# Mutations in a nanobody against a Xanthomonadales proline hydroxylase

This site on a Xanthomonadales proline hydroxylase posed a problem of mixed chemistry. Its strands presented a tyrosine alongside basic side chains, while a nearby loop carried a leucine among polar and acidic residues. Covering such a surface removes water from its polar groups, which then need other partners.

Target sequence: MPADLPQPTYGAEIDGKRLAVFDDLLPSAALERLTAAMYKSGFTRNEVARPDVAAFRHWACEIPGDALAQLPVWEPTRRALARFAPGRDYRPYRSYVNANFYGDMLFTHTDCLPGSDELTALWYVCTAWDHEWGGETLFFDSRNDARAVVSPRPGRLAIFNGNLTHAGRPPSRICVEPRFTLALKLQAPG

Starting nanobody: EVQLVESGGGLVQTGDSLRLSCAASGSFDGVNVMAWFRQAPGKQRELVARVFFNTDKSYADFAKVRFTISRDTAKQTVYLQMSSLRPEDTAVYYCAVKLDGGDYWGQGTQVTVSS

Computed backbone of the complex, before any changes:
Amino acid sequence: MPADLPQPTYGAEIDGKRLAVFDDLLPSAALERLTAAMYKSGFTRNEVARPDVAAFRHWACEIPGDALAQLPVWEPTRRALARFAPGRDYRPYRSYVNANFYGDMLFTHTDCLPGSDELTALWYVCTAWDHEWGGETLFFDSRNDARAVVSPRPGRLAIFNGNLTHAGRPPSRICVEPRFTLALKLQAPG
Amino acid sequence: EVQLVESGGGLVQTGDSLRLSCAASGSFDGVNVMAWFRQAPGKQRELVARVFFNTDKSYADFAKVRFTISRDTAKQTVYLQMSSLRPEDTAVYYCAVKLDGGDYWGQGTQVTVSS
């Protein structure tokens, strides 16, 4: 039923830019398989959050465009996007997984160039996450004050405007698990 | 450290063509978007054209007919082919690259179109 779109768990609006968080969109078995696949994936330490922190690269793994449609996250992402931006057909142009360990940071950044109409869909891929493990994504206003936080949770999805400033904080020193996030970069129609 | 260097600007006459180039001084993995912006005197910087990771392209309305963006991934270079230039195209043209989470900007190249 198309009218049965998922509801956000919570959301925020920061300087006119939106964030919505969705939970329980993936069956447990699908999440387990996806998490296991992340542990088997080859990652390269070549991604940079901003030019001025280029010495602090982080681990990433590309998802080819033809592989994305086969992943269990694709259909739930489409349904959540229909809730987030009704009537607008945002399309993925790139997908990848970040892996962060204790001490790794995704420094403060935006996901798109100025004036772009883009969305990011960010999946937290894990089968368990203790709140003491940290690894939160922080969202900032134009003064760099943190105004919203998204804690990792198994199979959690965050959708936000690509120009919303954010950072991925490192897992705490007691966390021995990688923080896997699967990102879809989405452009506006036409 | 990655730097972007624009070239190909100059003084031309109305109706002429120019090809702008933007070369990276390092290796980019995972380039999300490469773009050209421009800024005319006394005006705000504006988008001209973008090319996405999956090779999709988009253009500002003023550029759709007369300008073409292209990308050579092997050379990490983006081009802007401008045709039928008009005096209102006079501006500094900037190259921009958006990586996962970060952006890089060139220093700009001047394009001046005389009547």

All structures and effects on binding were computed, not measured. Residues were numbered sequentially along each chain, without an antibody numbering scheme. Each candidate was made from the best design so far, called the parent.

1. The K98L candidate was predicted to bind far more weakly than the parent. In CDR3, K98 had hydrogen-bonded to the side chain and backbone of target T110 and rested against D111, C112 and L113. Leucine cannot make those bonds, a plausible cause, although this candidate could not be placed reliably on the target.

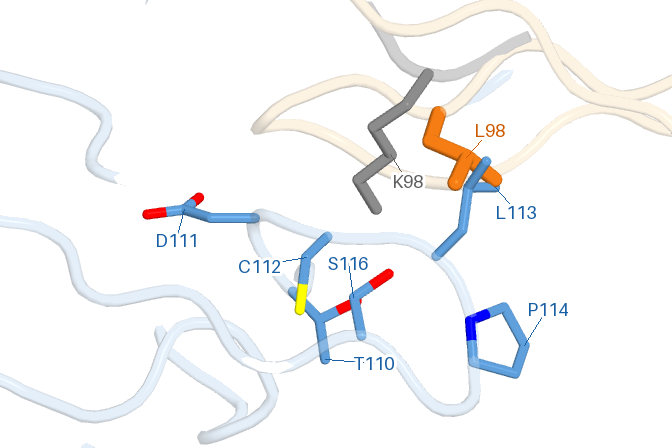
K98L overlaid on the parent's pose near target T110 to P114 and S116, with the old side chain gray, the new one orange and target residues blue. Dashes in these pictures mark polar contacts in a single prediction; the text goes by what most predictions agree on, which may be fewer bonds.

2. N32D, placed in the parent, appeared favorable to predicted binding. In CDR1, asparagine had hydrogen-bonded to target R94, whereas the similarly sized aspartate formed salt bridges with both R94 and K185. This pairing probably outweighed the loss of binder D100's bridge to target K185. N32D was carried forward.

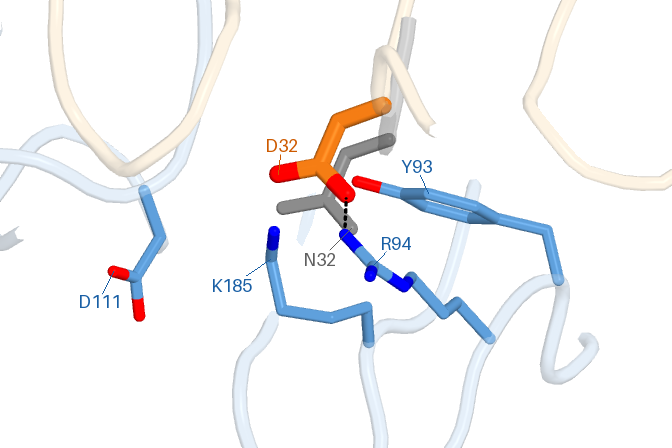
N32D beside target Y93, R94, D111 and K185.

3. The computed effect of Y59W on binding was strongly negative. Y59 in CDR2 had no persistent contact with the target, and the mutant gave no dependable pose, so the contacts did not explain the loss.

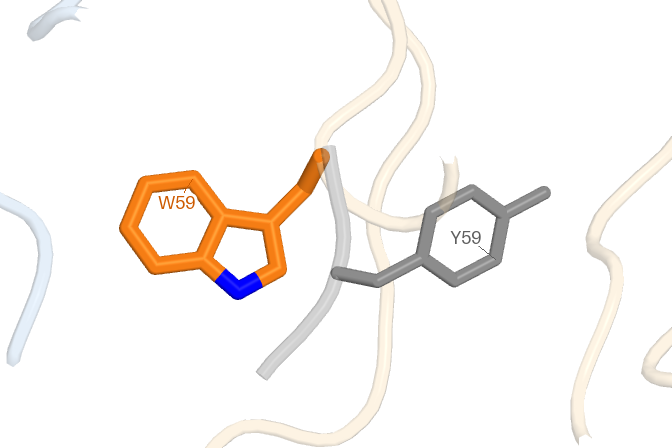
Y59W overlaid on the parent's pose, with no target residue near enough to draw.

4. With F52V, the binder was expected to bind much less tightly. The CDR2 phenylalanine had lain against target Y93 and Q187, but valine reached only Y93. Binder G30 also lost its backbone hydrogen bond to target R94, suggesting that the ring helped seat the neighboring loop.

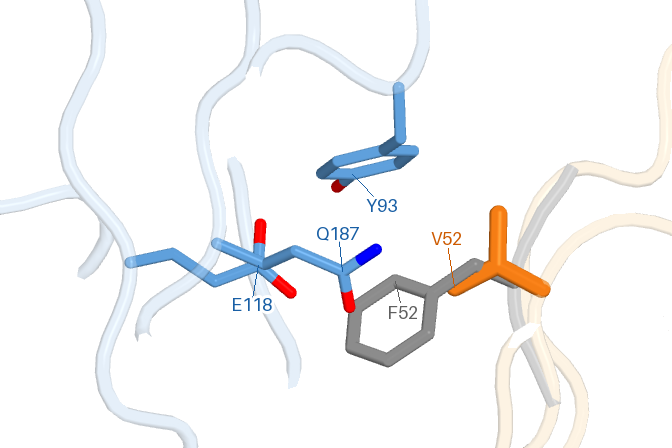
F52V with target Y93, E118 and Q187.

5. If V33Y were made, the prediction indicated, binding would be compromised. In CDR1, tyrosine kept valine's contacts with target Y93 and L113 and added hydrogen bonds to E118 and the L113 backbone. However, binder K98 lost bonds to target T110 and C112, so the added bulk may have disturbed more valuable interactions.

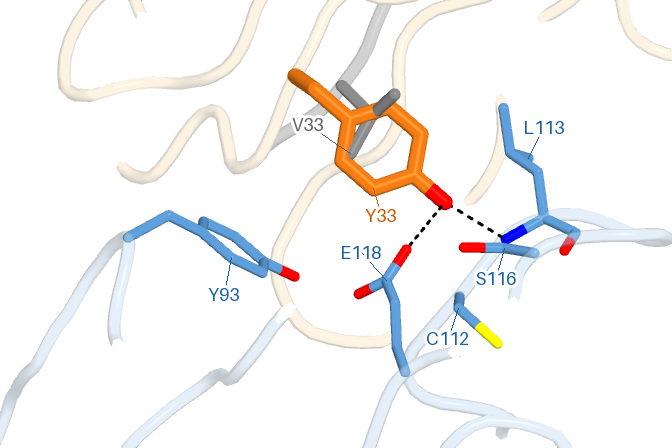
V33Y among target Y93, C112, L113, S116 and E118.

6. The D32Y+F52Y candidate was modelled as binding far more weakly than the parent. Y32 hydrogen-bonded to target E62 and R94 but gave up both salt bridges, while Y52 added a hydrogen bond to target E118. The missing charge was a plausible cause, though neither mutation was tested alone.

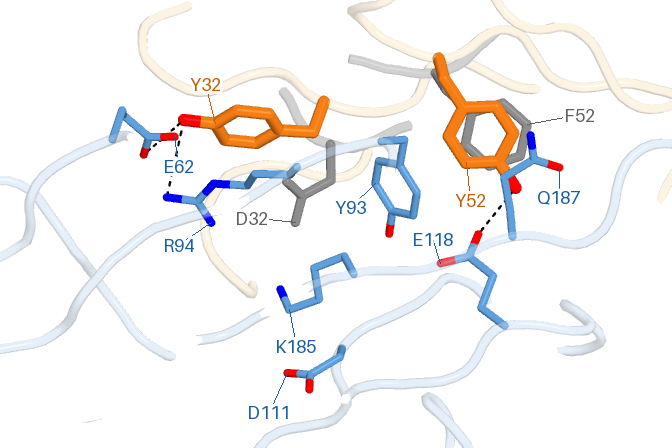
D32Y+F52Y with target residues including E62, R94, E118 and K185.

7. V31A seemed favorable to modelled binding. The CDR1 valine had made no lasting target contact, and alanine only grazed target R94. Elsewhere, binder K64 gained contact with target G190, and binder D56 lost its hydrogen bond to target Q187. These shifts offered no clear explanation. V31A joined N32D in the parent.

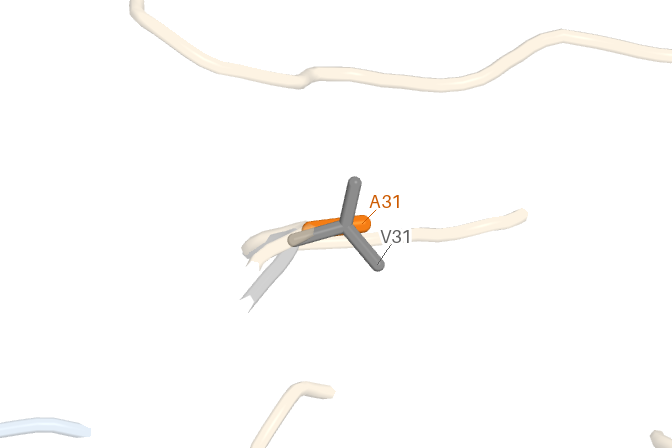
V31A, with no target residue near enough to draw.

8. The predicted effect of K98D on binding was strongly negative. Aspartate still touched target C112 and L113 but lost the hydrogen bonds to T110 and brought negative charge near D111. As with leucine, the likely problem was the absence of lysine's long, hydrogen-donating side chain.

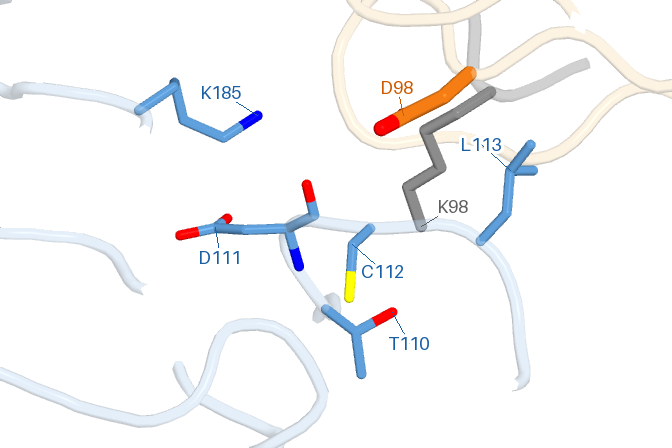
K98D beside target T110 to L113 and K185.

9. With M34T+G102I, the binder was expected to bind about as tightly as before. Position 34 in CDR1 made no steady contact in either form. In CDR3, isoleucine lay against target A49, R50 and P51, where glycine had only brushed P51. The pair brought no net gain and was not kept.

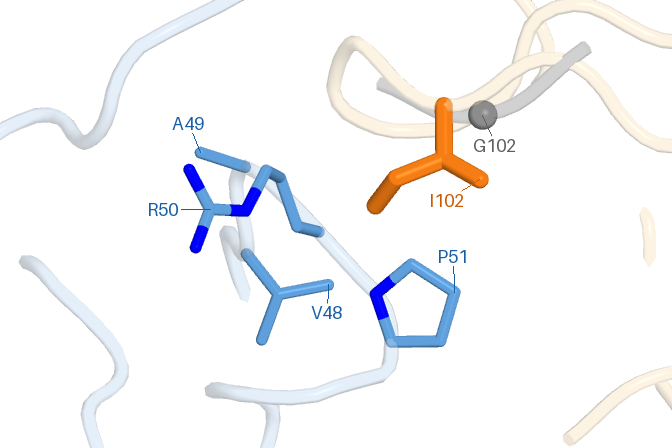
G102I beside target V48, A49, R50 and P51.

10. If A35L+V97I were introduced, predicted binding would be badly compromised. In CDR1, L35 pressed against target L113, which alanine had scarcely reached, while position 97 in CDR3 remained marginal. Binder V33 lost contact with target Y93 and L113, suggesting that the larger pair crowded this region.

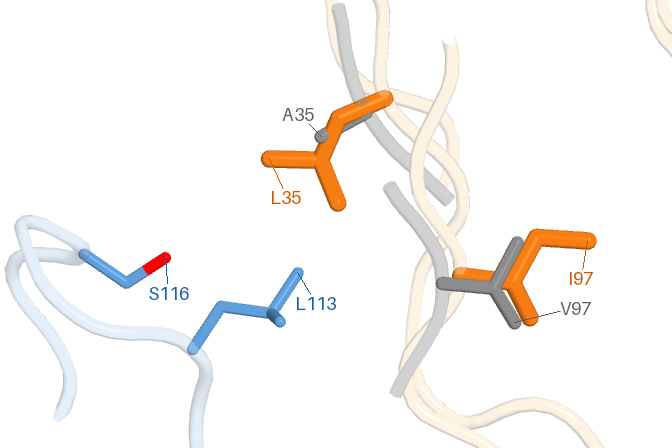
A35L+V97I near target L113 and S116.

11. The L99Y candidate was predicted to bind about as strongly as the parent, which was retained. Neither side chain at this CDR3 position engaged the target consistently, and a new salt bridge between binder D100 and target R57 brought no evident benefit.

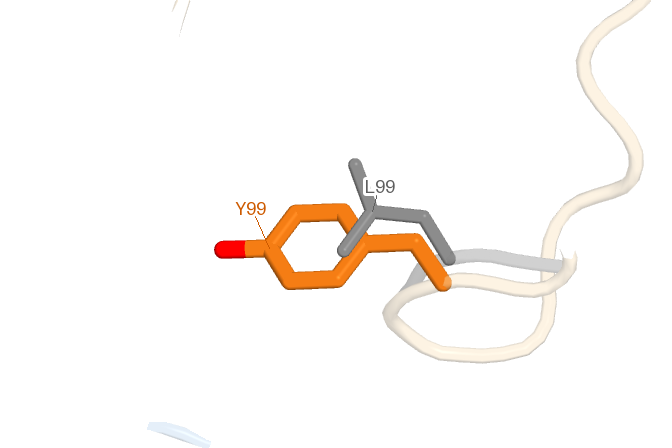
L99Y, with no target residue close enough to show.

12. V33I+G102L appeared unfavorable to computed binding. Position 33 kept its contact with target L113 but exchanged Y93 for C112, and L102 reached target A49, R50 and P51. The loss fitted a preference for valine at 33, as V33Y had suggested, but the two mutations were not separated.

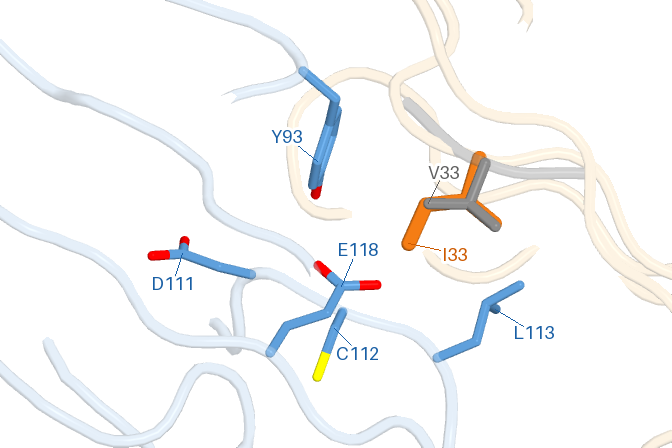
V33I among target Y93, D111, C112, L113 and E118.

13. The modelled effect of T55G+G102I on binding was positive. Neither position 55 in CDR2 nor the new I102 held a steady target contact, although binder K98 regained a hydrogen bond to the target C112 backbone. Glycine may have eased a loop turn, but neither mutation could be credited alone. Both were carried forward.

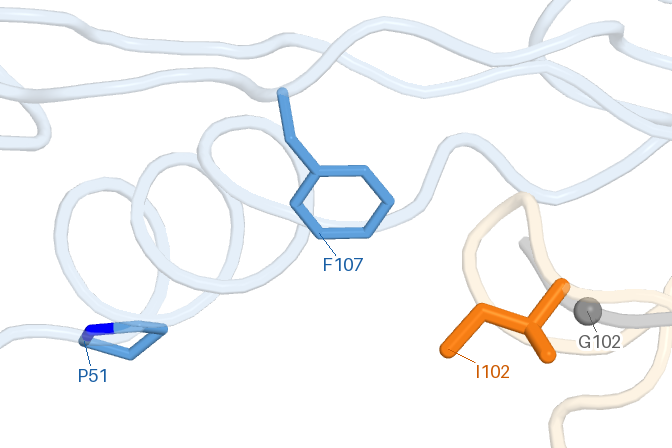
G102I with target P51 and F107.

14. With R50N, the binder was expected to bind roughly as tightly, and the parent stayed unchanged. In CDR2, asparagine preserved the hydrogen bond to target S116 but lost the salt bridge to E118. New contacts from binder F37 and L47 to target P114 and S116, respectively, may have compensated.

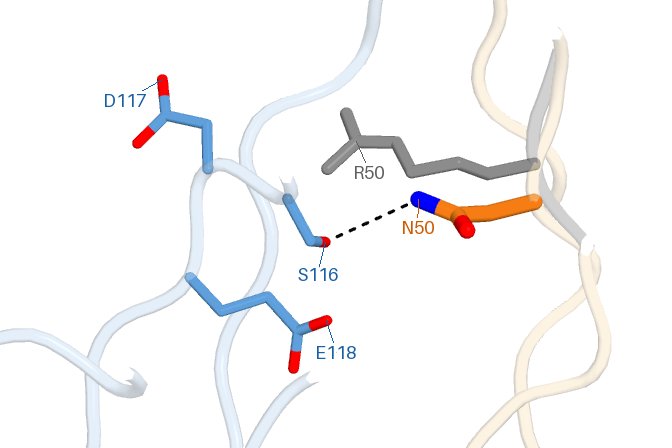
R50N beside target S116, D117 and E118.

15. If D32W were made, the prediction indicated, binding would be severely compromised. Tryptophan leaned on target R94 but could not form aspartate's salt bridges with R94 and K185. Together with the asparagine and tyrosine variants, this pointed to a preference for a small acidic residue.

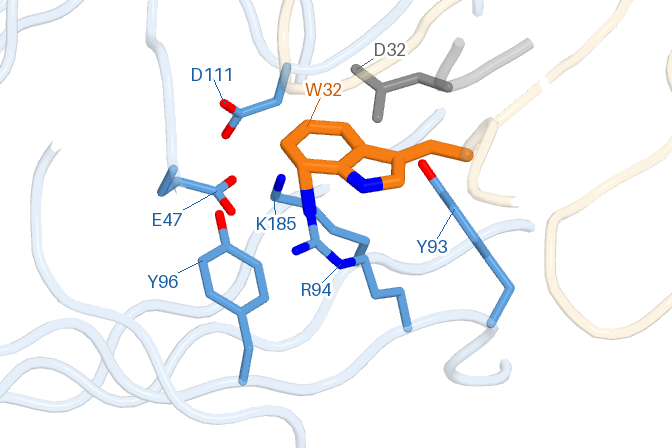
D32W with target residues including Y93, R94 and K185.

16. The N54W candidate was predicted to bind far more weakly than the parent. N54 in CDR2 had rested on target Y93. Tryptophan may have been too large for that space, but no trustworthy pose was available to show it.

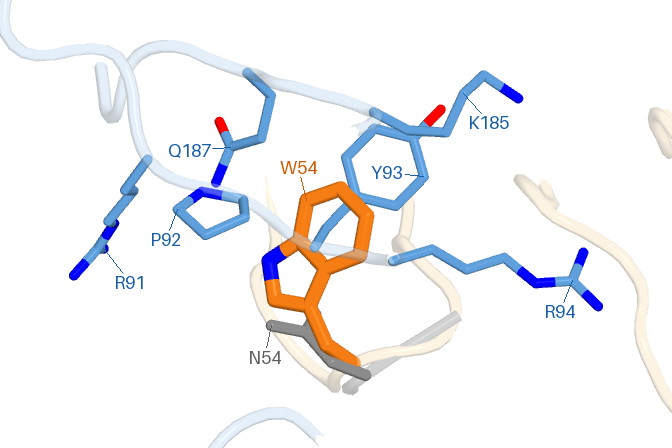
N54W overlaid on the parent's pose near target R91 to R94, K185 and Q187.

17. F53E+D56H seemed highly unfavorable to predicted binding. In CDR2, F53 had lain against target E62 and R94, while D56 only skimmed target Q187. Replacing the ring with an acid near target E62 could have been costly, but the mutations were not separated and the new pose was uncertain.

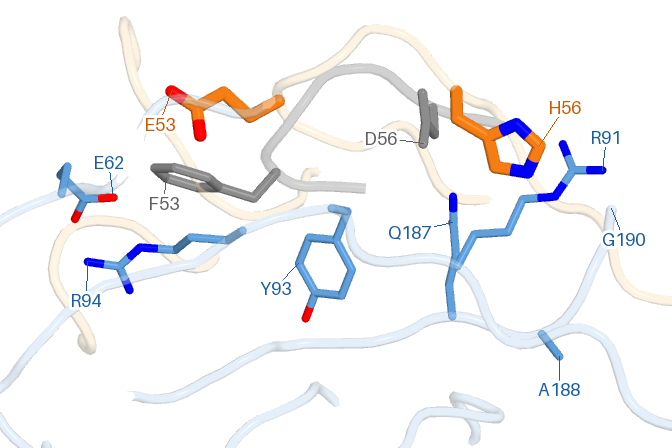
F53E+D56H with target residues including E62, R94 and Q187.

18. The computed effect of F52Q on binding was strongly negative. Glutamine kept contact with target Y93 and Q187 and hydrogen-bonded to the latter, but no longer touched E118. A flexible polar side chain apparently could not replace the broad nonpolar face of phenylalanine.

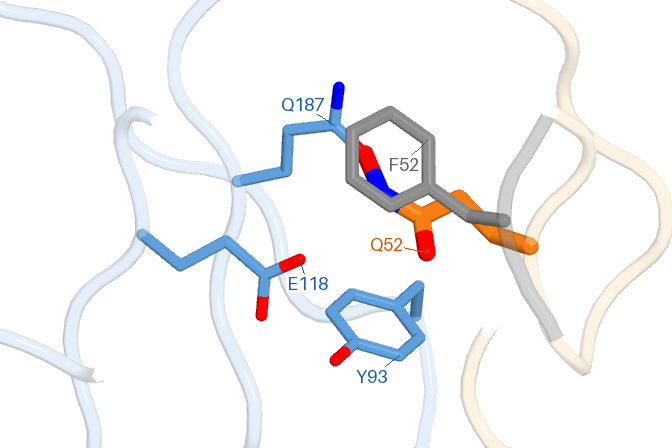
F52Q with target Y93, E118 and Q187.

The best design was candidate 13, which carried V31A+N32D+T55G+G102I and was predicted to bind far better than the starting nanobody.

Final sequence: EVQLVESGGGLVQTGDSLRLSCAASGSFDGADVMAWFRQAPGKQRELVARVFFNGDKSYADFAKVRFTISRDTAKQTVYLQMSSLRPEDTAVYYCAVKLDGIDYWGQGTQVTVSS

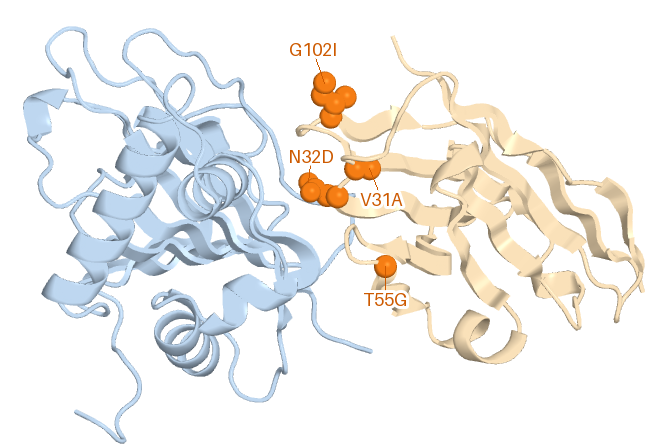
The final complex, with the target pale blue, the binder pale orange and side chains that differ from the start as orange spheres.

Against this target, the predictions favored three main supports on the binder: a compact acid at 32 to pair with target R94 and K185, phenylalanine at 52 against target Y93, E118 and Q187, and lysine at 98 to hydrogen-bond with target T110 and C112. Around these, they favored valine at 33, touching target Y93 and L113, and asparagine over tryptophan at 54. Keeping binder F53 against target E62 and R94 had support only from a double mutant. Alanine at 31 and the G55 and I102 pair helped with little direct contact, while positions 50 and 99 tolerated the replacements tried.

The predictions argued against removing the charges at 32 or 98, giving up the ring at 52, putting tryptophan at 59, or adding bulk around target L113. Extra contacts tended not to improve predicted binding when existing ones were lost in exchange.